# Changing an antibody Fv against a DUF4325 domain-containing protein

The target is a DUF4325 domain-containing protein from Neisseriales: MVTISVASKVKEAYTYENGRTVFNAINNEFEKGNDVELSFDGFTVIPSSFANGCFVVLLEKYGFDRIKQNLKIIHSTKQINQMIKSRLEFENVRINQM

The starting Fv, numbered sequentially along each chain: VH: QVQLQESGPGLVAPSQSLSITCTVSGFSLTLYSVNWVRQPPGKGLEWLGMIFTDEDSSYNSALKSRLSISKDNSKSQVFLKMNSLHTDDTARYYCARIQDRALAYWGQGTTLTVSS VL: DIVLTQSPASLSASVGETVTITCRASGNIDSKLAWYQQKQGKSPQLLVYYASKLADGVPSRFSGSGSGTQYSLKINSLQPEDFGSYYCQHQEGETITFGGGTKLEIK

Here is the predicted structure of the unmutated complex.
Amino acid sequence: MVTISVASKVKEAYTYENGRTVFNAINNEFEKGNDVELSFDGFTVIPSSFANGCFVVLLEKYGFDRIKQNLKIIHSTKQINQMIKSRLEFENVRINQM
Amino acid sequence: QVQLQESGPGLVAPSQSLSITCTVSGFSLTLYSVNWVRQPPGKGLEWLGMIFTDEDSSYNSALKSRLSISKDNSKSQVFLKMNSLHTDDTARYYCARIQDRALAYWGQGTTLTVSS
Amino acid sequence: DIVLTQSPASLSASVGETVTITCRASGNIDSKLAWYQQKQGKSPQLLVYYASKLADGVPSRFSGSGSGTQYSLKINSLQPEDFGSYYCQHQEGETITFGGGTKLEIK
Repeated sequence: MVTISVASKVKEAYTYENGRTVFNAINNEFEKGNDVELSFDGFTVIPSSFANGCFVVLLEKYGFDRIKQNLKIIHSTKQINQMIKSRLEFENVRINQM
Repeated sequence: QVQLQESGPGLVAPSQSLSITCTVSGFSLTLYSVNWVRQPPGKGLEWLGMIFTDEDSSYNSALKSRLSISKDNSKSQVFLKMNSLHTDDTARYYCARIQDRALAYWGQGTTLTVSS
Repeated sequence: DIVLTQSPASLSASVGETVTITCRASGNIDSKLAWYQQKQGKSPQLLVYYASKLADGVPSRFSGSGSGTQYSLKINSLQPEDFGSYYCQHQEGETITFGGGTKLEIK
């Protein structure tokens, strides 16, 4: 289990590209065979653009079950958790209907 | 479909430098790492290194001082560079994509001969 | 660093025989081992990952087993197309190591 701080990777958790930077950190650990604990310490909200660049890209590569098993969110807020959950659930339904 | 294809100079003199290109299709270099492996004639496989999605790299420690791996995501190309070539560097050079800690997809390889 | 030692270095067998190739790790690798087949003049092809999981399209006559430091690849009812070299492989973090290989020759 490797802990990644969002604040250590980006100064703002706002843009799609900010999301991709955090995606790279998570993906590289997954490719090394590590589970990831992602800390949102220092952030209270994220928009859908960040969630799309990070978590939706992970979903498209690994699938929903792999993310639930191998990624843990910590030091988060209710709004951050709900944004992640809603984006993943919406995109998971869309992908499975294809 | 996932494909990797290596291209290189074929024949190079000792002490010169090697540059080999791996061109990929069917997947994005922004989503998957790529590995380099070589095989001297009649011998086994030797891992050279890998490049991650964020362009960080890891190398075989015995060769690290002579190796550099880079990529261009927009061209779907990964580059292997090796300096100070010896005749012992004669080998077939492969690029391969890792999945679940295994190299699931391989290129056909390109042969490098180091000869005076 | 993990060292992988394969045995035997070479063997000969007849079509229809069952053969076993071994791979010993210098330390516990926790079943994080892959097996590859390489036919002469061809690229390696993945057979087994996580010690015992068959890659897509690999015939069921191939099986991998083992744990800790000792691993095996078994080929039941050897076919002419199984001729070639076999390699084990382990990834520890960002480092990949191959075994020395086993050459399988058909009598």

All structures and binding changes here are computed predictions, not laboratory measurements.

## VH Y32T/D100S

Suppose VH Y32T/D100S were present in the starting design, our first reference. Would it bind the target more poorly?

Result: Yes, far more poorly, the prediction says. In the reference, VH Tyr32 in CDR-H1 rests against target Lys61, and VH Asp100 in CDR-H3 forms a salt bridge with target Arg66. The mutant has no reliable pose. Losing the ring, the charge or both could be responsible.

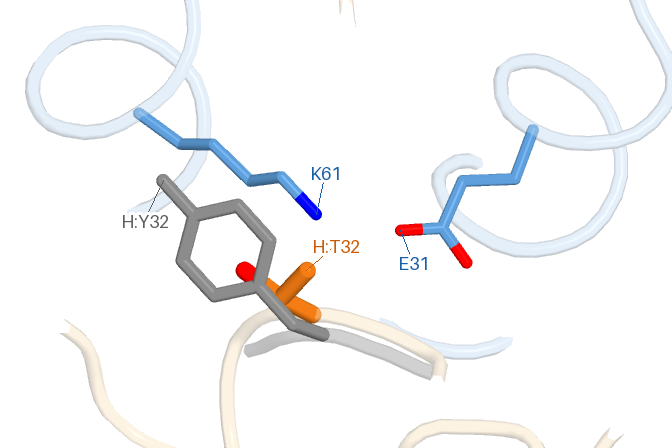
VH Y32T near target Glu31 and Lys61, with the old side chain gray, the new one orange and target residues blue. Here and below, any dashes link polar atoms that lie close in one sampled model; the discussion ignores those that don't recur across predictions.

## VH T30N

Is VH T30N tolerated without loss of affinity?

Result: No, predicted affinity falls sharply. VH Thr30 in CDR-H1 hydrogen-bonds through its backbone to target Arg20. Asparagine could offer the same backbone atoms, so this contact does not explain why the mutant cannot be placed with confidence.

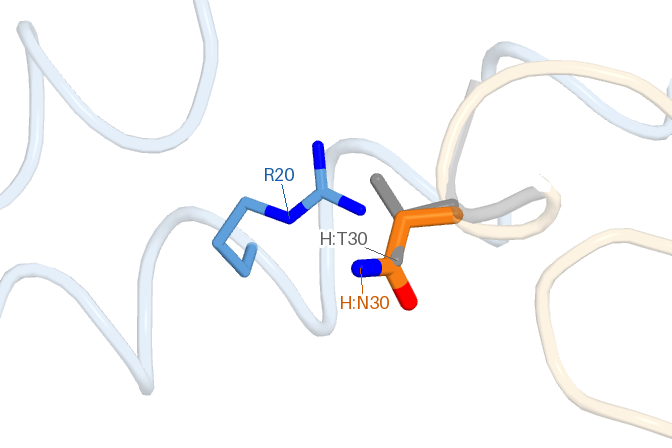
VH T30N beside target Arg20.

## VH S33L/T53M

With VH S33L/T53M, does the binder become less sticky toward the target?

Result: Yes, much less sticky in the model. VH Ser33 in CDR-H1 hydrogen-bonds to target Glu31, and VH Thr53 in CDR-H2 to target Asn24 and Asn28. Both hydroxyls give way to larger, greasy side chains, probably a poor match for this polar surface, and no dependable pose emerges.

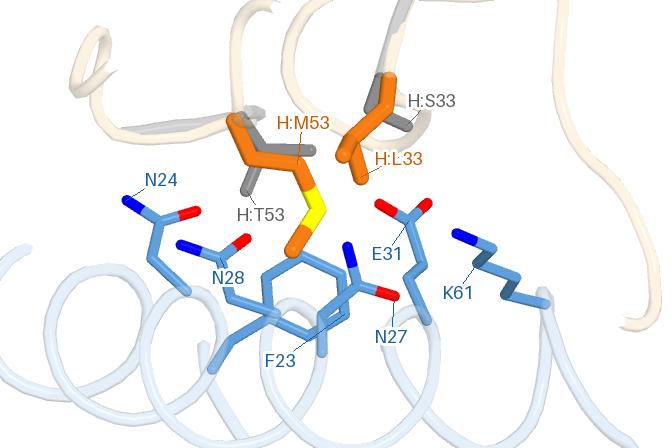
VH S33L/T53M laid onto the reference pose, near target Asn24, Asn28 and Glu31.

## VH D54T/R101Y

Does VH D54T/R101Y improve affinity for the target?

Result: No, computed affinity drops steeply. VH Asp54 in CDR-H2 touches target Asn24 and hydrogen-bonds to target Asn28. VH Arg101 in CDR-H3 bonds to the backbone of target Lys32 and lies against target Gly33. Either loss might account for the mutant's uncertain placement. The reference stays.

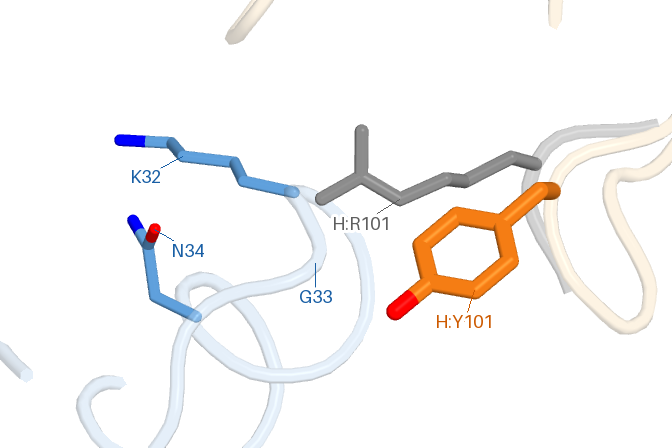
VH R101Y laid onto the reference pose, near target Lys32, Gly33 and Asn34.

## VH L31G/F52Y

Suppose the binder carried VH L31G/F52Y. Would it be a poorer binder?

Result: Yes, it is predicted to be much poorer. VH Leu31 in CDR-H1 packs against target Phe23, and VH Phe52 in CDR-H2 against target Asn28 and Lys32. Glycine removes a hydrophobic side chain and may loosen the loop, while tyrosine adds a hydroxyl that needs room. With both changes together and no trustworthy pose, their effects cannot be separated.

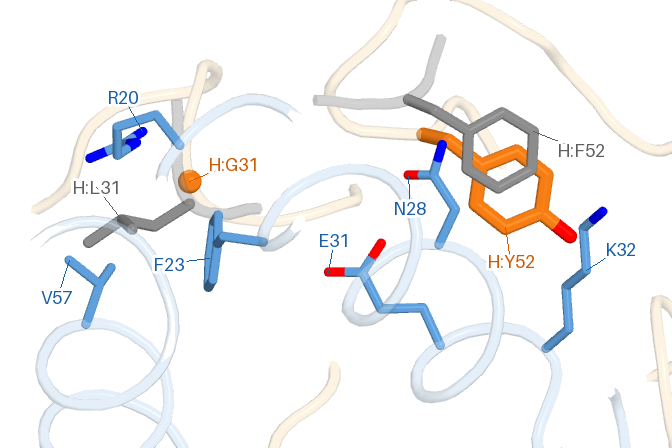
VH L31G/F52Y near target Phe23, Asn28 and Lys32.

## VH Y32W

Can the binder take VH Y32W without losing affinity?

Result: No, the predicted loss is large. VH Tyr32 lies against target Lys61, and tryptophan in its place yields no convincing pose. Being aromatic is apparently not enough; the tyrosine's shape or hydroxyl may matter.

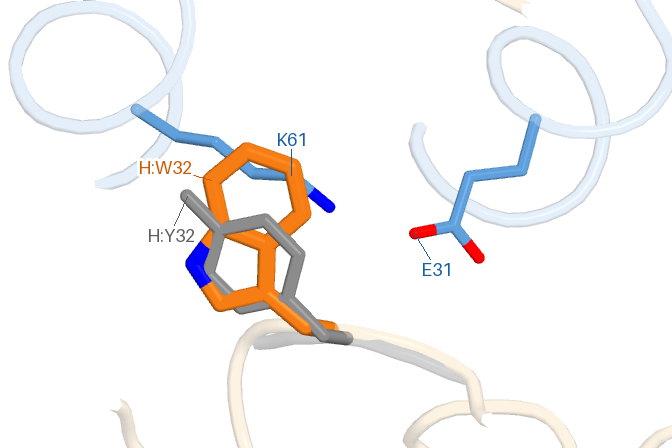
VH Y32W near target Glu31 and Lys61.

## VH L31W

Does VH L31W make the binder less sticky?

Result: Yes, far less, according to the model. VH Leu31 meets target Phe23 with its side chain and target Lys61 with a backbone hydrogen bond. The mutant finds no reliable placement, perhaps because the bulky indole cannot fit where leucine does. The starting design remains the reference.

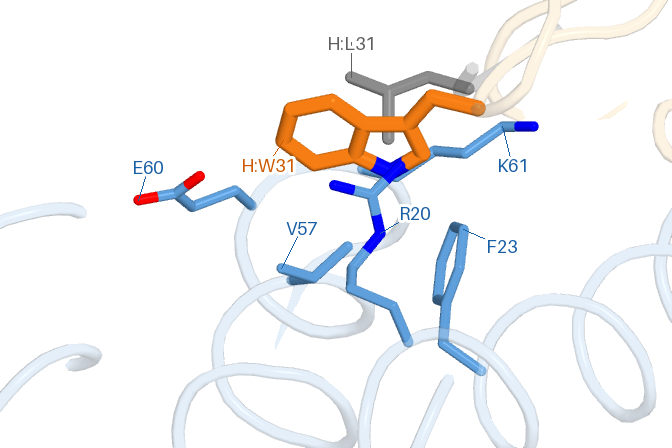
VH L31W among target Arg20, Phe23, Val57, Glu60 and Lys61.

## VH I98N/VL G93N

Would VH I98N/VL G93N raise affinity?

Result: Yes, predicted affinity improves, and this mutant becomes the reference. VH Ile98 in CDR-H3 has no consistent target contact, whereas VH Asn98 grazes target Glu31. In CDR-L3, VL Gly93 only brushes target Lys32, and VL Asn93 extends that light touch to target Gly33 and Asn34.

The pose also shifts. The backbone of VH Leu31 gains a hydrogen bond to target Asn27, and VH Asp54 engages target Asn28 more closely. VH Thr30 lets go of target Arg20, VH Phe52 of target Asn28, and VH Thr53 of target Asn24. The amides plausibly suit this polar patch, but this mutant alone cannot credit either.

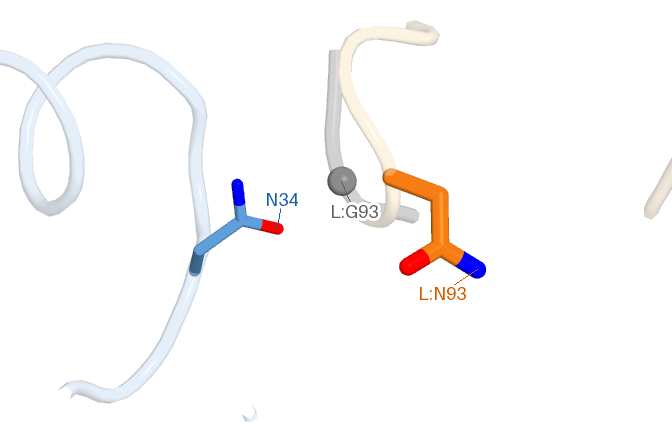
VL G93N near target Asn34, with the old binder laid onto the new pose.

## VH D54Y

Suppose VH D54Y were added. Would binding suffer?

Result: Yes, severely in the prediction. VH Asp54 now hydrogen-bonds to target Asn28 and forms a salt bridge with target Lys32. Tyrosine gives no credible pose, which suggests that a large, neutral ring cannot replace the compact carboxylate.

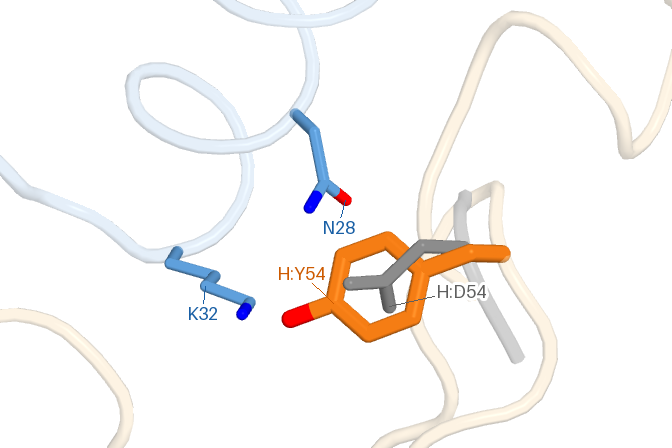
VH D54Y laid onto the reference pose, near target Asn28 and Lys32.

## VL Q91L

Is VL Q91L tolerated without loss of affinity?

Result: Yes, and computed affinity even improves greatly, making this the new reference. VL Gln91 in CDR-L3 hydrogen-bonds to the backbone of target Glu31 and Lys32. Leucine instead packs against target Lys32 and Gly33, where a helix gives way to a loop. Lysine's hydrocarbon stem and glycine's exposed backbone may offer it a snug seat.

Nearby, VH Asn98 gains a hydrogen bond to target Glu31, and the backbone of VL Asn93 gains one to target Asn34. VH Asp54 loses its salt bridge and its backbone bond to target Asn28.

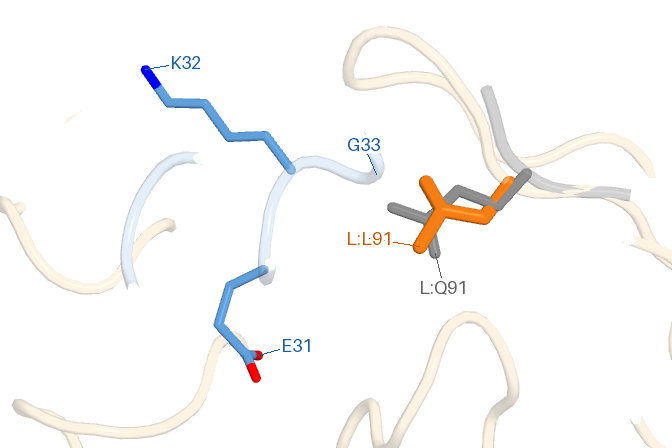
VL Q91L near target Glu31, Lys32 and Gly33.

## VH N98I

With VH N98I, does the binder become less sticky?

Result: Yes, it is modelled as less sticky, so the reference keeps VH Asn98. The restored isoleucine cannot hydrogen-bond to target Glu31 and only skims it, and VH Thr53 also stops packing against that glutamate. This single change isolates the asparagine's value, which probably lies in donating a hydrogen bond to the carboxylate.

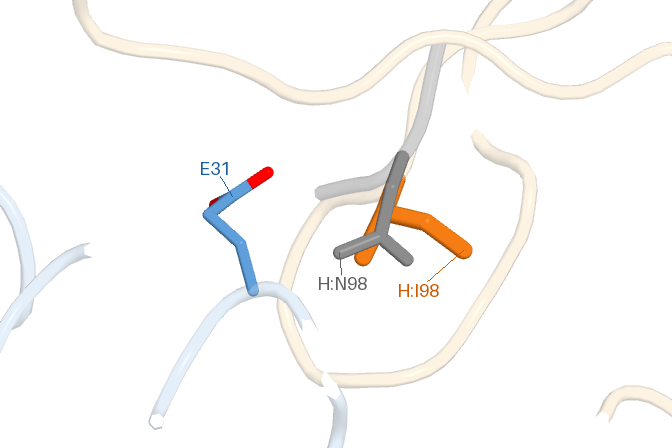
VH N98I beside target Glu31.

## VH D100E

Does VH D100E improve affinity?

Result: No, predicted affinity is about steady. Glutamate keeps the salt bridge that VH Asp100 makes with target Arg66, the flexible arginine presumably accommodating the extra length. The reference retains aspartate.

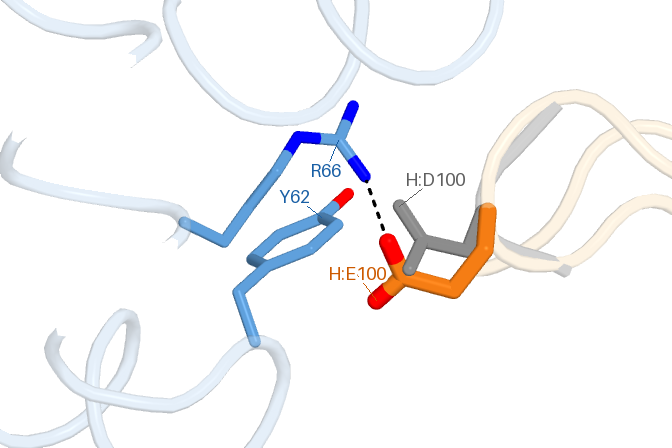
VH D100E near target Tyr62 and Arg66.

## VH N98T/D100F

Suppose VH N98T/D100F were present. Would this be a poorer binder?

Result: Yes, a poorer one by prediction, and it is set aside. VH Thr98 loses the hydrogen bond to target Glu31, perhaps for lack of reach. VH Phe100 trades the salt bridge with target Arg66 for packing against target Tyr62, and VH Asp54 regains its salt bridge with target Lys32. The decline echoes VH N98I, but the phenylalanine's share is unknown.

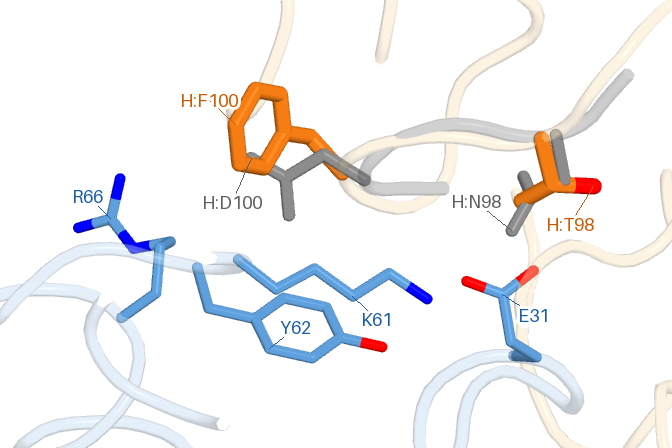
VH N98T/D100F near target Glu31, Lys61, Tyr62 and Arg66.

## VL L91N

Is affinity preserved with VL L91N?

Result: No, the model predicts a large loss, so leucine stays. VL Leu91 sits against target Lys32 and Gly33, while the mutant has no dependable pose. Asparagine may be too polar to pack like leucine and too short to reach the target backbone as glutamine does.

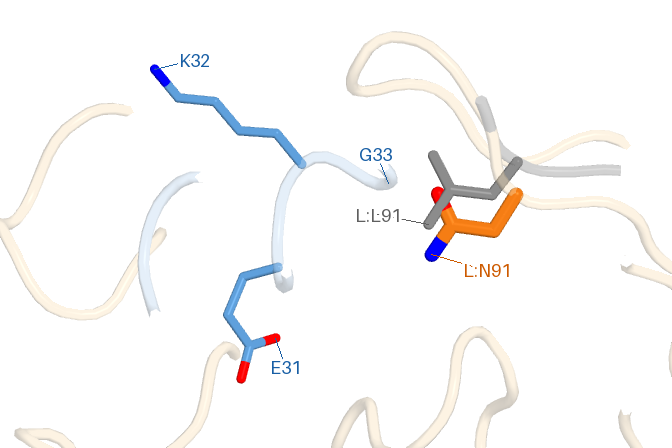
VL L91N near target Glu31, Lys32 and Gly33.

## VL K32Y/E94G

Does VL K32Y/E94G leave the binder less sticky?

Result: No, it is predicted to be stickier, and it becomes the reference. In CDR-L1, VL Lys32 hardly reaches target Asp35, whereas tyrosine hydrogen-bonds to target Gln69 and Asn70 on a helix. In CDR-L3, VL Gly94 gives up the glutamate's packing and salt bridge with target Lys32 but keeps the bond between their backbones.

VL Asn93 adds its own backbone-to-backbone bond with target Lys32 and a side-chain bond to target Asn34. Tyrosine's reach and glycine's flexibility may both help, though neither is tested alone.

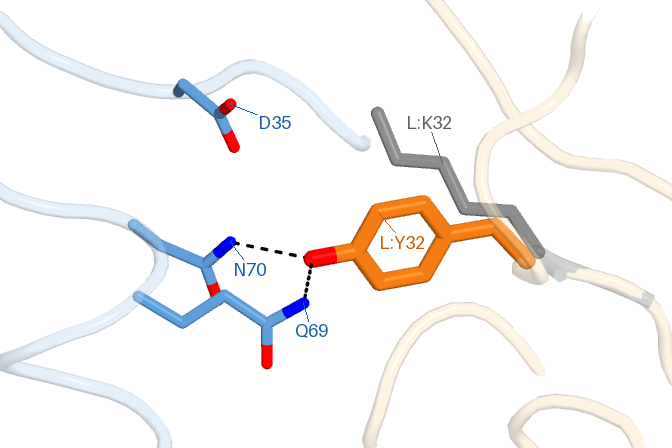
VL K32Y near target Asp35, Gln69 and Asn70.

## VL N93K

Would VL N93K strengthen binding?

Result: No, computed affinity stays about level, and VL Asn93 is retained. Lysine loses the side-chain hydrogen bond to target Asn34 but preserves the backbone bonds to target Lys32 and Asn34. This position seems to work mainly through its backbone.

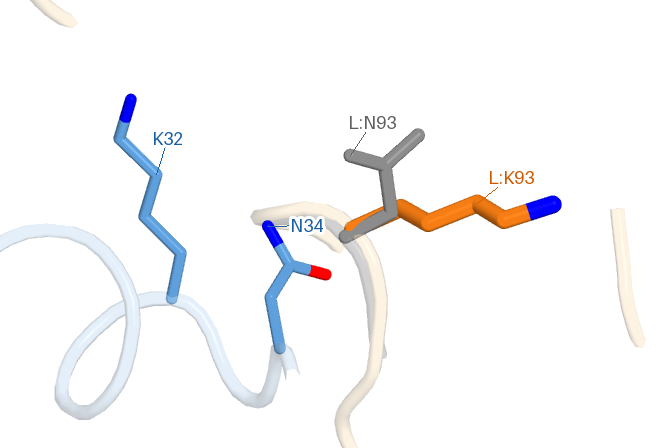
VL N93K near target Lys32 and Asn34.

## VH D100N

Suppose the binder carried VH D100N. Would it bind more poorly?

Result: No, it is expected to bind about as well, and the reference is unchanged. The salt bridge from VH Asp100 to target Arg66 becomes a neutral hydrogen bond. A polar partner for the arginine appears sufficient, even without a charge.

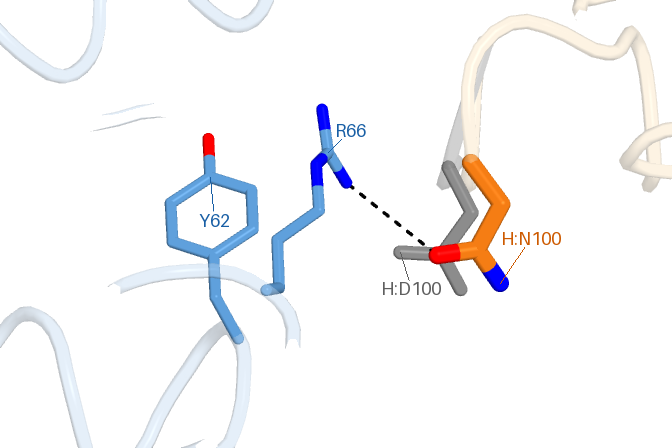
VH D100N near target Tyr62 and Arg66.

## VH L31D/F52D

Is VH L31D/F52D tolerated without loss of affinity?

Result: No, predicted affinity is lower, so the reference stands. VH Asp31 keeps the backbone bonds to target Asn27 and Lys61 but loses leucine's packing against target Phe23. VH Asp52 still touches target Lys32, as phenylalanine does, and adds a salt bridge to it and a hydrogen bond to target Asn28. VH Tyr32 newly contacts target Glu31, and VH Met50 target Lys32.

These gains apparently fail to offset the lost hydrophobic contact or the cost of stripping water from the carboxylates. Neither change can be blamed alone.

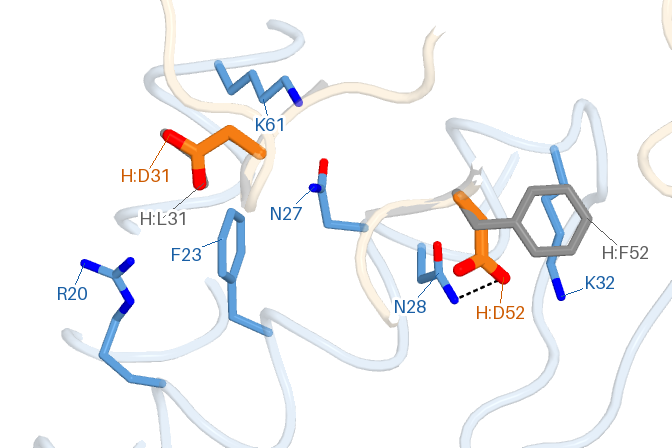
VH L31D/F52D near target Phe23, Asn27, Asn28, Lys32 and Lys61.

## What this target wants

The best design carries VH I98N and VL K32Y/Q91L/G93N/E94G. It has a confidently modelled interface and is predicted to bind far better than the start.

Its sequence: VH: QVQLQESGPGLVAPSQSLSITCTVSGFSLTLYSVNWVRQPPGKGLEWLGMIFTDEDSSYNSALKSRLSISKDNSKSQVFLKMNSLHTDDTARYYCARNQDRALAYWGQGTTLTVSS VL: DIVLTQSPASLSASVGETVTITCRASGNIDSYLAWYQQKQGKSPQLLVYYASKLADGVPSRFSGSGSGTQYSLKINSLQPEDFGSYYCQHLENGTITFGGGTKLEIK

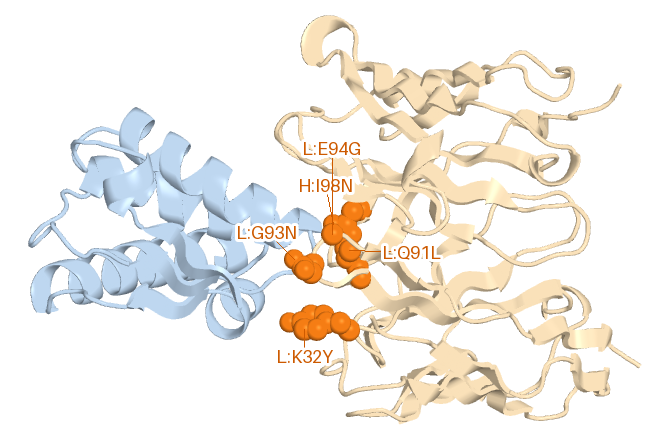
The final complex, with the target pale blue, the binder pale orange and side chains that differ from the start as orange spheres.

The predictions favor a close grip on target Glu31 through Asn34. The clearest preferences are hydrophobic leucine at VL 91, against target Lys32 and Gly33, and hydrogen-bonding asparagine at VH 98, facing target Glu31. VL 93 and 94 contribute backbone bonds, with asparagine or lysine acceptable at 93. VL Tyr32, favored together with VL Gly94, reaches target Gln69 and Asn70, and VL Tyr50 also bonds to that glutamine.

In VH, the predictions favor keeping Thr30, Leu31 against target Phe23, Tyr32 against target Lys61, and compact, polar Asp54 at target Asn28. VH Ser33, Phe52, Thr53 and Arg101 also line the interface and seem best retained, although they are changed only in pairs. VH 100 accepts aspartate, glutamate or asparagine opposite target Arg66.

The predictions argue against bulkier rings at VH 31, 32 and 54, asparagine at VH 30 or VL 91, and isoleucine at VH 98. They also give no reason to chase salt bridges: the favored designs shed those to target Lys32 while gaining packing and hydrogen bonds.